The surface this binder covers on its target, a YbaB/EbfC DNA-binding family protein, is mostly helical. A patch of alanine, valine and leucine side chains is bordered by polar and charged groups, with the target's N-terminal segment alongside.

The target: MGLLSRLFEPGSNDPGPGGQAARGSVASDRARTQAQRGHSGPGARPAAAPPKPEGDDVASLLRHNQSLVLEINQSAAHLPALGVVLARSVTDTVRRVLTSPEANLLDISVRVAIFGVLTDYLPGTIRTYVGAVRAGGGADADDQLVEQLTALRGSVEELAEASRQRDVQALQVQGRFLESKFGGTDLAL

The starting design, an 89-residue minibinder with two helices: SKERRRIIRYLRKYIKELKAQVKQLIANARQELKDAVAGLRAAGVSPARVESMRQFLLNALADYKAEHEGTYRIFKRNAKAAIAKLEAQ

Predicted complex (target, then binder):
Amino acid sequence: MGLLSRLFEPGSNDPGPGGQAARGSVASDRARTQAQRGHSGPGARPAAAPPKPEGDDVASLLRHNQSLVLEINQSAAHLPALGVVLARSVTDTVRRVLTSPEANLLDISVRVAIFGVLTDYLPGTIRTYVGAVRAGGGADADDQLVEQLTALRGSVEELAEASRQRDVQALQVQGRFLESKFGGTDLAL
Amino acid sequence: SKERRRIIRYLRKYIKELKAQVKQLIANARQELKDAVAGLRAAGVSPARVESMRQFLLNALADYKAEHEGTYRIFKRNAKAAIAKLEAQ
């Protein structure tokens, strides 16, 4: 994410000869070490991306959410504007749940569902779009992204409302819906 | 139409948020450059090698800045187009 992490990412957006020269300098060894301590986000290639925290405790989920916010914002030029808004509305809703006064009382099913949204469903939906664009999907890919993100946003909003009302059955319904529609499966199949 | 107006508000909100984030990313990158150069000096790296690395980092900062400011400009353009389309509905 930061300047130094970008310079030393071996699969960056600039992998050409100029990028190789930057990677091989003595200064790049020292900058690489410093960059790995402070970097994050999707603008940096995967090799420079920070490790995602594991777990579904509130603090870990907040870190996941903020990392994803940065990734979405840094990819904003490559997504439809509606897609950016819908993705960010998901991360905003998640943040509201996790920072509410009742966050320390969140049911485990809510935390598991949020973990799935942040680590799988939302990133997976965006990755499916990127793949579809690379395969020449054009306007159809944009429409599919917007449709999928609209559904995801709606489900996350229902999850947040059910959590606020402590409606266990509604939480289970939304958790099953999210897992069924978005969980682990390549949505581009 | 309540959903349409909500989306327009979010588009306008995120134009402002992305601009602010880009400014912060550039400021942070500038500070990273300063800290890296100071670290090289503290480690006893020769002045000539420090200056060579500093110039390399300045060029990288210019590219970093251009990339993130470009992302903002493209998103702003796309978002304004989306707002216009939604308002025409």
């Amino acid at each position: 994410m930061g300047l130094l992490s970008r310079l030393f990412e071996p699969g960056s957006n600039d992998p050409g000869p100029g990028g190789q020269a930057a990677r091989g300098s003595v200064a790049s060894d020292r900058a690489r070490t410093q960059a790995q301590r402070g970097h994050s986000g999707p603008g940096a290639r995967p090799a420079a991306a920070p490790p995602k925290p594991e777990g579904d405790d509130v603090a870990s989920l907040l870190r996941h959410n903020q990392s994803l916010v940065l990734e979405i914002n840094q990819s904003a030029a490559h997504l439809p504007a509606l897609g950016v808004v819908l993705a960010r509305s998901v991360t905003d809703t998640v943040r509201r749940v996790l920072t509410s006064p009742e966050a320390n009382l969140l049911d485990i099913s809510v935390r598991v569902a949020i973990f799935g949204v942040l680590t799988d469903y939302l990133p997976g939906t965006i990755r499916t779009y990127v793949g579809a664009v690379r395969a020449g999907g054009g306007a159809d890919a944009d429409d599919q992204l917007v449709e999928q993100l609209t559904a995801l946003r709606g489900s996350v909003e229902e999850l947040a409302e059910a959590s606020r009302q402590r409606d266990v059955q509604a939480l289970q319904v939304q958790g099953r819906f999210l897992e069924s529609k978005f969980g682990g499966t390549d949505l581009a199949l | 139409s309540k959903e349409r107006r909500r989306i327009i508000r979010y588009l306008r909100k995120y134009i402002k948020e992305l601009k602010a984030q880009v400014k912060q990313l550039i400021a942070n990158a500038r500070q990273e450059l300063k800290d890296a150069v100071a670290g090289l000096r503290a480690a006893g790296v020769s002045p000539a090698r420090v200056e060579s690395m500093r110039q390399f980092l300045l060029n990288a900062l210019a590219d970093y800045k251009a990339e993130h400011e470009g992302t903002y400009r493209i998103f702003k353009r796309n978002a304004k187009a989306a707002i216009a389309k939604l308002e025409a509905q």

All structures and binding outcomes here are computational estimates, and none has been measured. Each variant was made from, and compared with, the template, meaning the best design so far. Mutations are always in the binder.

The first variant put histidine in place of Leu11 and arginine in place of Tyr14, both on the first helix. Leu11 had rested against target Ala81 and Val85, while Tyr14 lay on target Val85 and Arg88 and hydrogen-bonded to Asp92. It ranked far lower, with no reliable binding position. Polar groups probably suited the greasy patch poorly, and target Arg88 may have repelled the arginine.

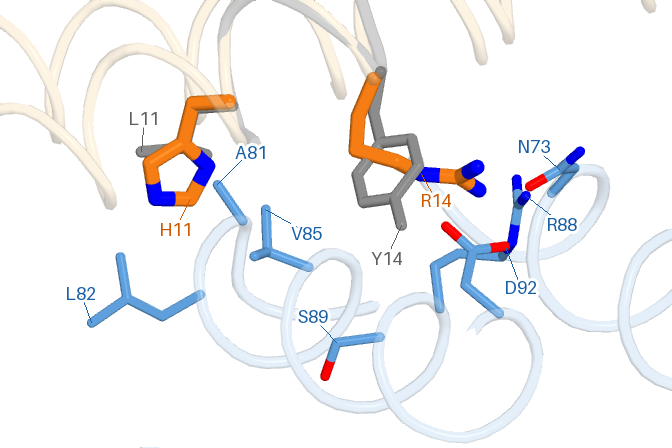
Histidine at 11 and arginine at 14, overlaid on the template's pose near target Val85 and Arg88, with old side chains gray, new ones orange and target residues blue. Only one of the repeated predictions is pictured each time, with dashes for its possible hydrogen bonds; the text goes by what most predictions agree on, which may be fewer bonds.

Next came histidine in place of Leu18 and asparagine in place of Gln21. Both original residues touched target Asn73, and Gln21 also hydrogen-bonded to it. The pair was predicted to be very harmful. The binder could not be placed with confidence, and neither mutation could be blamed individually.

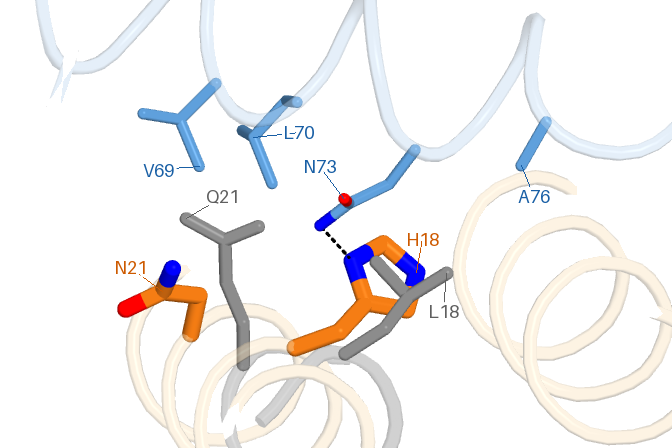
Histidine at 18 and asparagine at 21, near target Leu70 and Asn73.

Valine in place of Ala29 enlarged a first-helix side chain that touched target Leu3. This ranked lower. Valine reached both Gly2 and Leu3 of the target, so the contacts did not explain the drop.

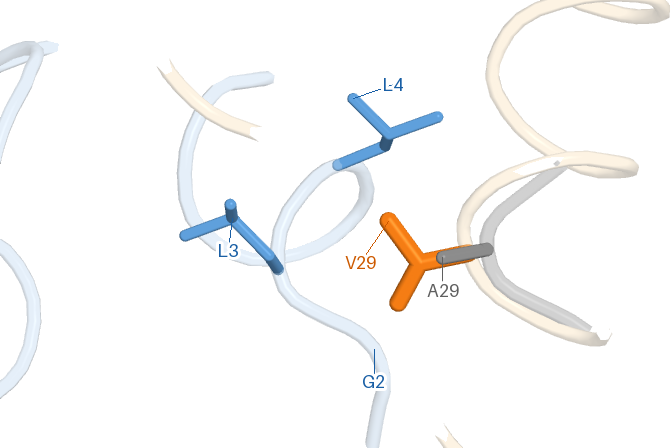
Valine at 29, beside target Gly2, Leu3 and Leu4.

Another variant combined threonine in place of Glu17, which formed a salt bridge with target Arg88, and lysine in place of Thr71, which met target Ala77 from the second helix. It ranked much lower, and no convincing complex emerged. Losing the charge pair could have been responsible, as could crowding a long, charged lysine against a small nonpolar residue.

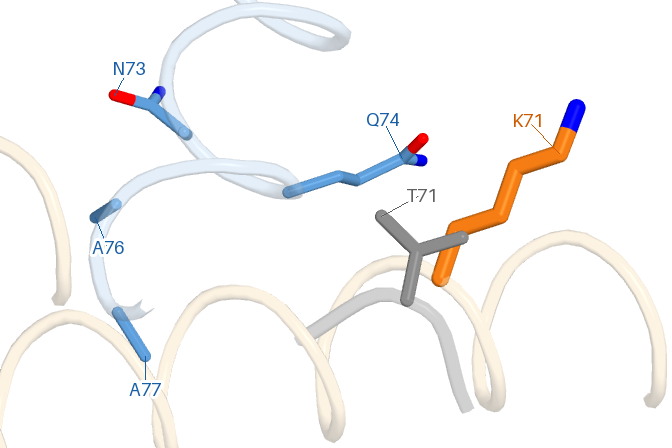
Lysine at 71, near target Ala76 and Ala77.

Threonine in place of Gln21 was paired with asparagine in place of Thr71, changing the partners of target Asn73 and Ala77, respectively. The combination was predicted to be harmful. Both contacts survived, including the hydrogen bond, leaving no obvious cause.

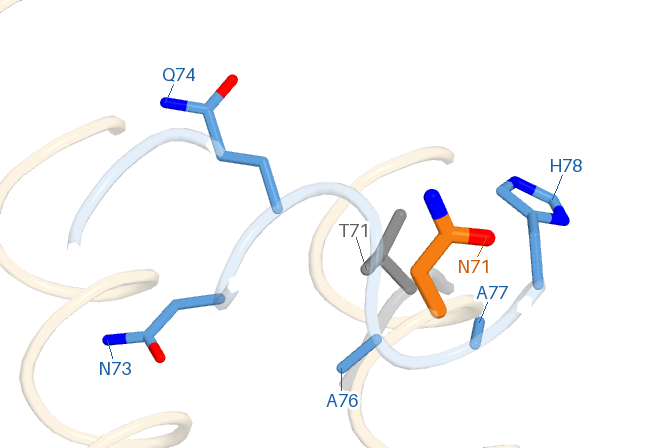
Asparagine at 71, near target Gln74, Ala76 and Ala77.

Tryptophan in place of Tyr10 came with isoleucine in place of Ala79. Tyr10 leaned on target Val85, and Ala79, on the second helix, grazed target Ala81. The variant ranked far lower and had no dependable docking position. One of the larger side chains may not have fitted, but this pairing could not say which.

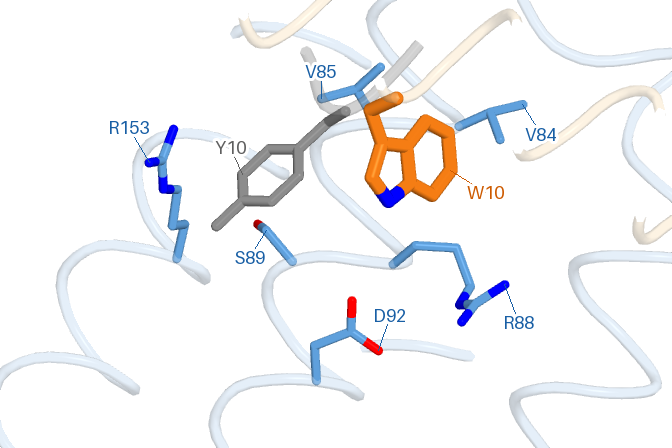
Tryptophan at 10, near target Val85, Ser89 and Arg153.

Late in the second helix, isoleucine went in place of Ala82, which only brushed target Ala81. The design ranked lower. Isoleucine skimmed target Ala81 and Leu82, while binder Tyr14 gained packing against target Asp92. Isoleucine branches close to the backbone, which may have strained the helix for little extra contact.

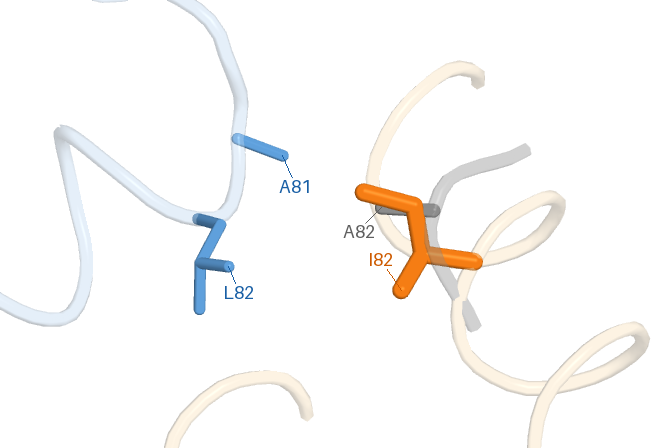
Isoleucine at binder position 82, opposite target Ala81 and Leu82.

Tryptophan in place of Tyr10 and histidine in place of Leu18 were then combined, at positions touching target Val85 and Asn73, respectively. This variant ranked higher and became the template. Trp10 spanned target Val85 and Arg153, and His18 stayed against target Asn73. Binder Tyr14 gained a hydrogen bond to the backbone of target Ser89, although binder Glu3 and Arg6 lost their salt bridges.

A broad indole ring can cover both a valine and an arginine, which may have helped, but neither mutation was tested alone. Each had already appeared in a much poorer variant, so the accompanying mutations evidently mattered.

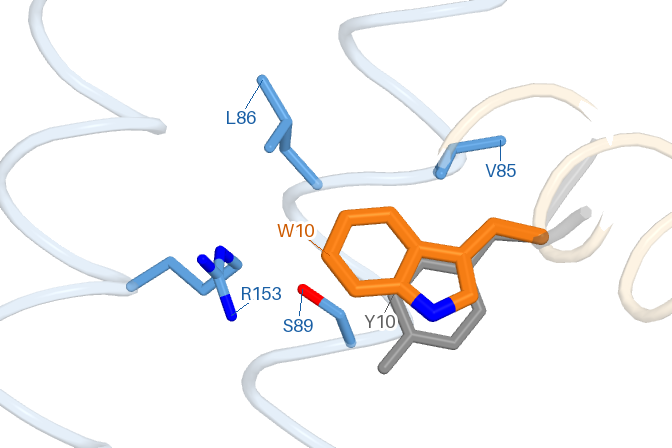
Tryptophan at 10, with target Val85, Leu86, Ser89 and Arg153.

On this template, methionine went in place of Gln21 and tyrosine in place of Ala79. Gln21 had touched target Leu70 and hydrogen-bonded to Asn73, while Ala79 hardly reached target Ala81. The predicted harm was large, and the binder's placement became uncertain. Methionine lacks glutamine's hydrogen-bonding amide, and tyrosine may have been too bulky.

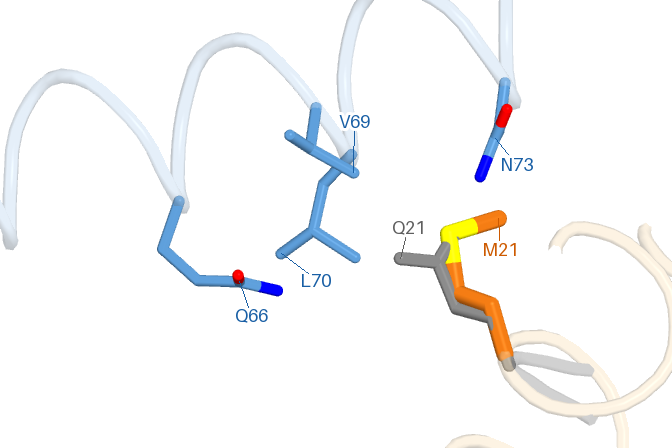
Methionine at 21, overlaid on the template's pose near target Leu70 and Asn73.

Aspartate in place of Gln21 changed that same partner of target Leu70 and Asn73 on its own. It ranked lower. The binder shifted, and Asp21 formed a salt bridge with target Arg96, apparently a poor trade for the neutral amide's contacts.

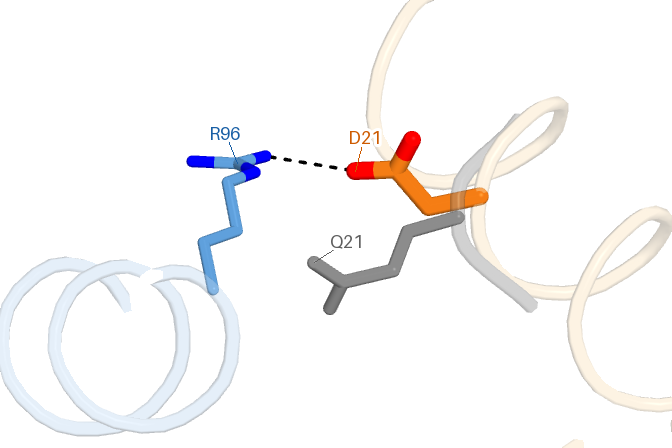
Aspartate at 21 and target Arg96, with the old binder overlaid on the new pose.

Serine in place of Ala36 was tried with serine in place of Phe56. Ala36 had no consistent partner on the target, whereas Phe56, on the second helix, lay against target Gly16. The result ranked far lower, without a trustworthy complex. Removing the large ring may have cost packing against the target or within the binder.

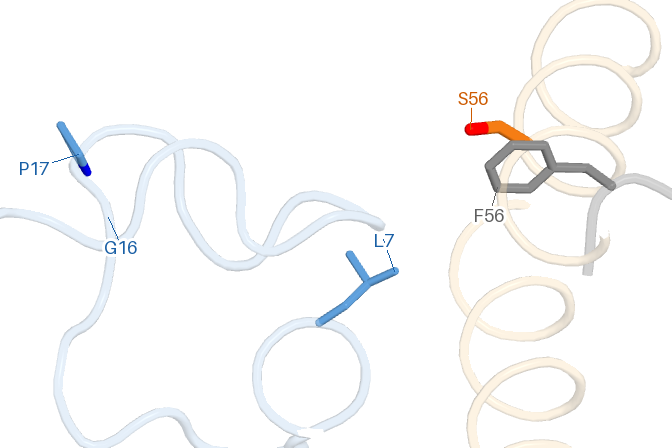
Serine at 56, near target Leu7, Gly16 and Pro17.

Leucine in place of Trp10 and alanine in place of Leu11 trimmed two neighbours. Trp10 had covered target Val85 and Arg153, and Leu11 had met target Ala81 and Val85. The pair was predicted to be harmless, ranking about level, and the template was kept. Leu10 only grazed target Ser89 and Asp92, while Ala11 still touched target Val85. Binder Glu3 and Arg6 regained salt bridges to target Arg153 and Glu157, perhaps offsetting the lost packing.

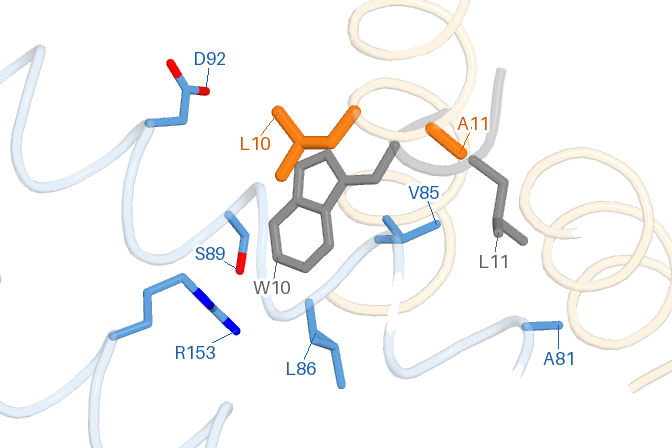
Leucine at 10 and alanine at 11, near target Ala81, Val85 and Ser89.

Leucine in place of Ala82 revisited the glancing contact with target Ala81. It was predicted to be helpful and was carried forward. The new side chain settled against target Ala81 and Leu82. Elsewhere, binder Trp10 picked up target Ser89, and binder Leu11 let go of target Ala81. Leucine branches farther out than isoleucine and suits helices better, which may explain why the two isomers fared differently.

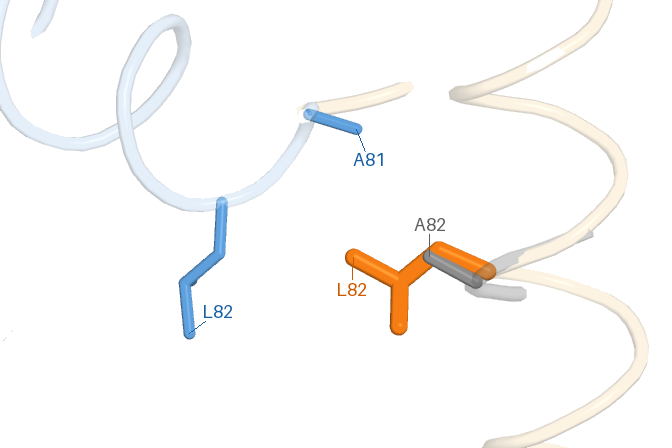
Leucine at binder position 82, opposite target Ala81 and Leu82.

Glutamine in place of Ile74 and arginine in place of Ala79 altered second-helix residues that had pressed on target Ala77 and brushed target Ala81, respectively. This ranked much lower. The binder sat differently, and neither new residue kept a steady hold on the target. Long polar side chains probably had little to gain from these alanines.

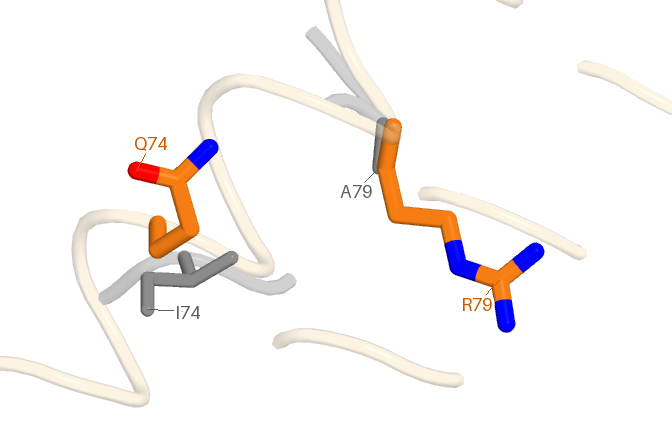
Glutamine at 74 and arginine at 79, with the old binder overlaid on the new pose.

Alanine in place of Leu11 was combined with tyrosine in place of Glu32. Leu11 touched target Val85, while Glu32, farther along the first helix, hydrogen-bonded to the backbone of target Leu3 and Leu4. The variant ranked higher and became the template. In a shifted pose, Ala11 scarcely reached target Val85, while binder Tyr32 and Ala29 both met target Phe8. Aromatic packing may have outweighed the lost hydrogen bonds, although the two mutations were not separated.

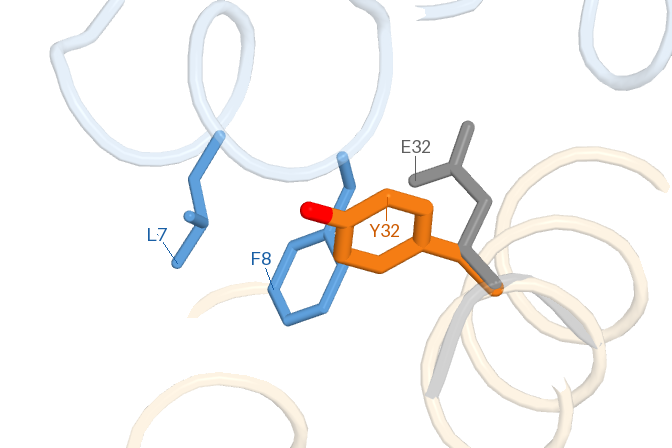
Tyrosine at 32 near target Leu7 and Phe8, with the old binder overlaid on the new pose.

That variant was the best overall, ranking far higher than the start, with a confidently predicted interface. Its mutations left Trp10, Ala11, His18, Tyr32 and Leu82 in the binder.

The final design: SKERRRIIRWARKYIKEHKAQVKQLIANARQYLKDAVAGLRAAGVSPARVESMRQFLLNALADYKAEHEGTYRIFKRNAKALIAKLEAQ

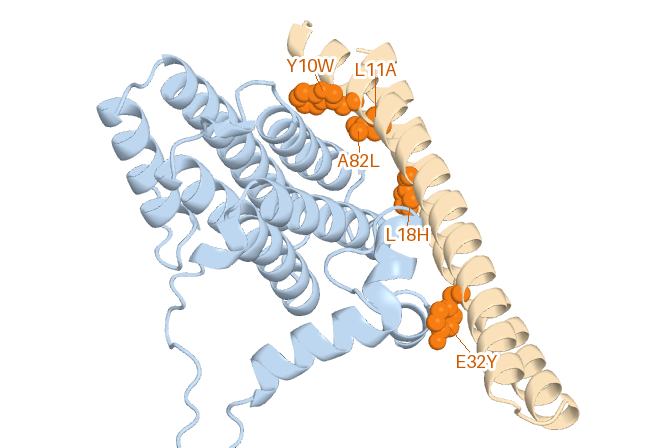
The final complex, with the target pale blue, the binder pale orange and side chains that differ from the start as orange spheres.

For this target, the predictions favor nonpolar cover for the central helical patch. That means aromatics at binder positions 10, 14 and 75 around target Val85, isoleucine at 74 against target Ala77, and leucine rather than isoleucine at 82. Binder Tyr32 and Tyr64 add aromatic packing around target Phe8, while position 11 can be small. At the polar border, the favored design pairs binder Lys13 with target Asp92, binder Glu17 with target Arg88, and binder His18 and Gln21 with target Asn73.

The predictions argue against valine at binder position 29 and against long polar side chains facing the nonpolar patch. Every variant that replaced binder Gln21, Phe56 or Thr71, or enlarged Ala79, also ranked lower, though most carried a second mutation that could share the blame.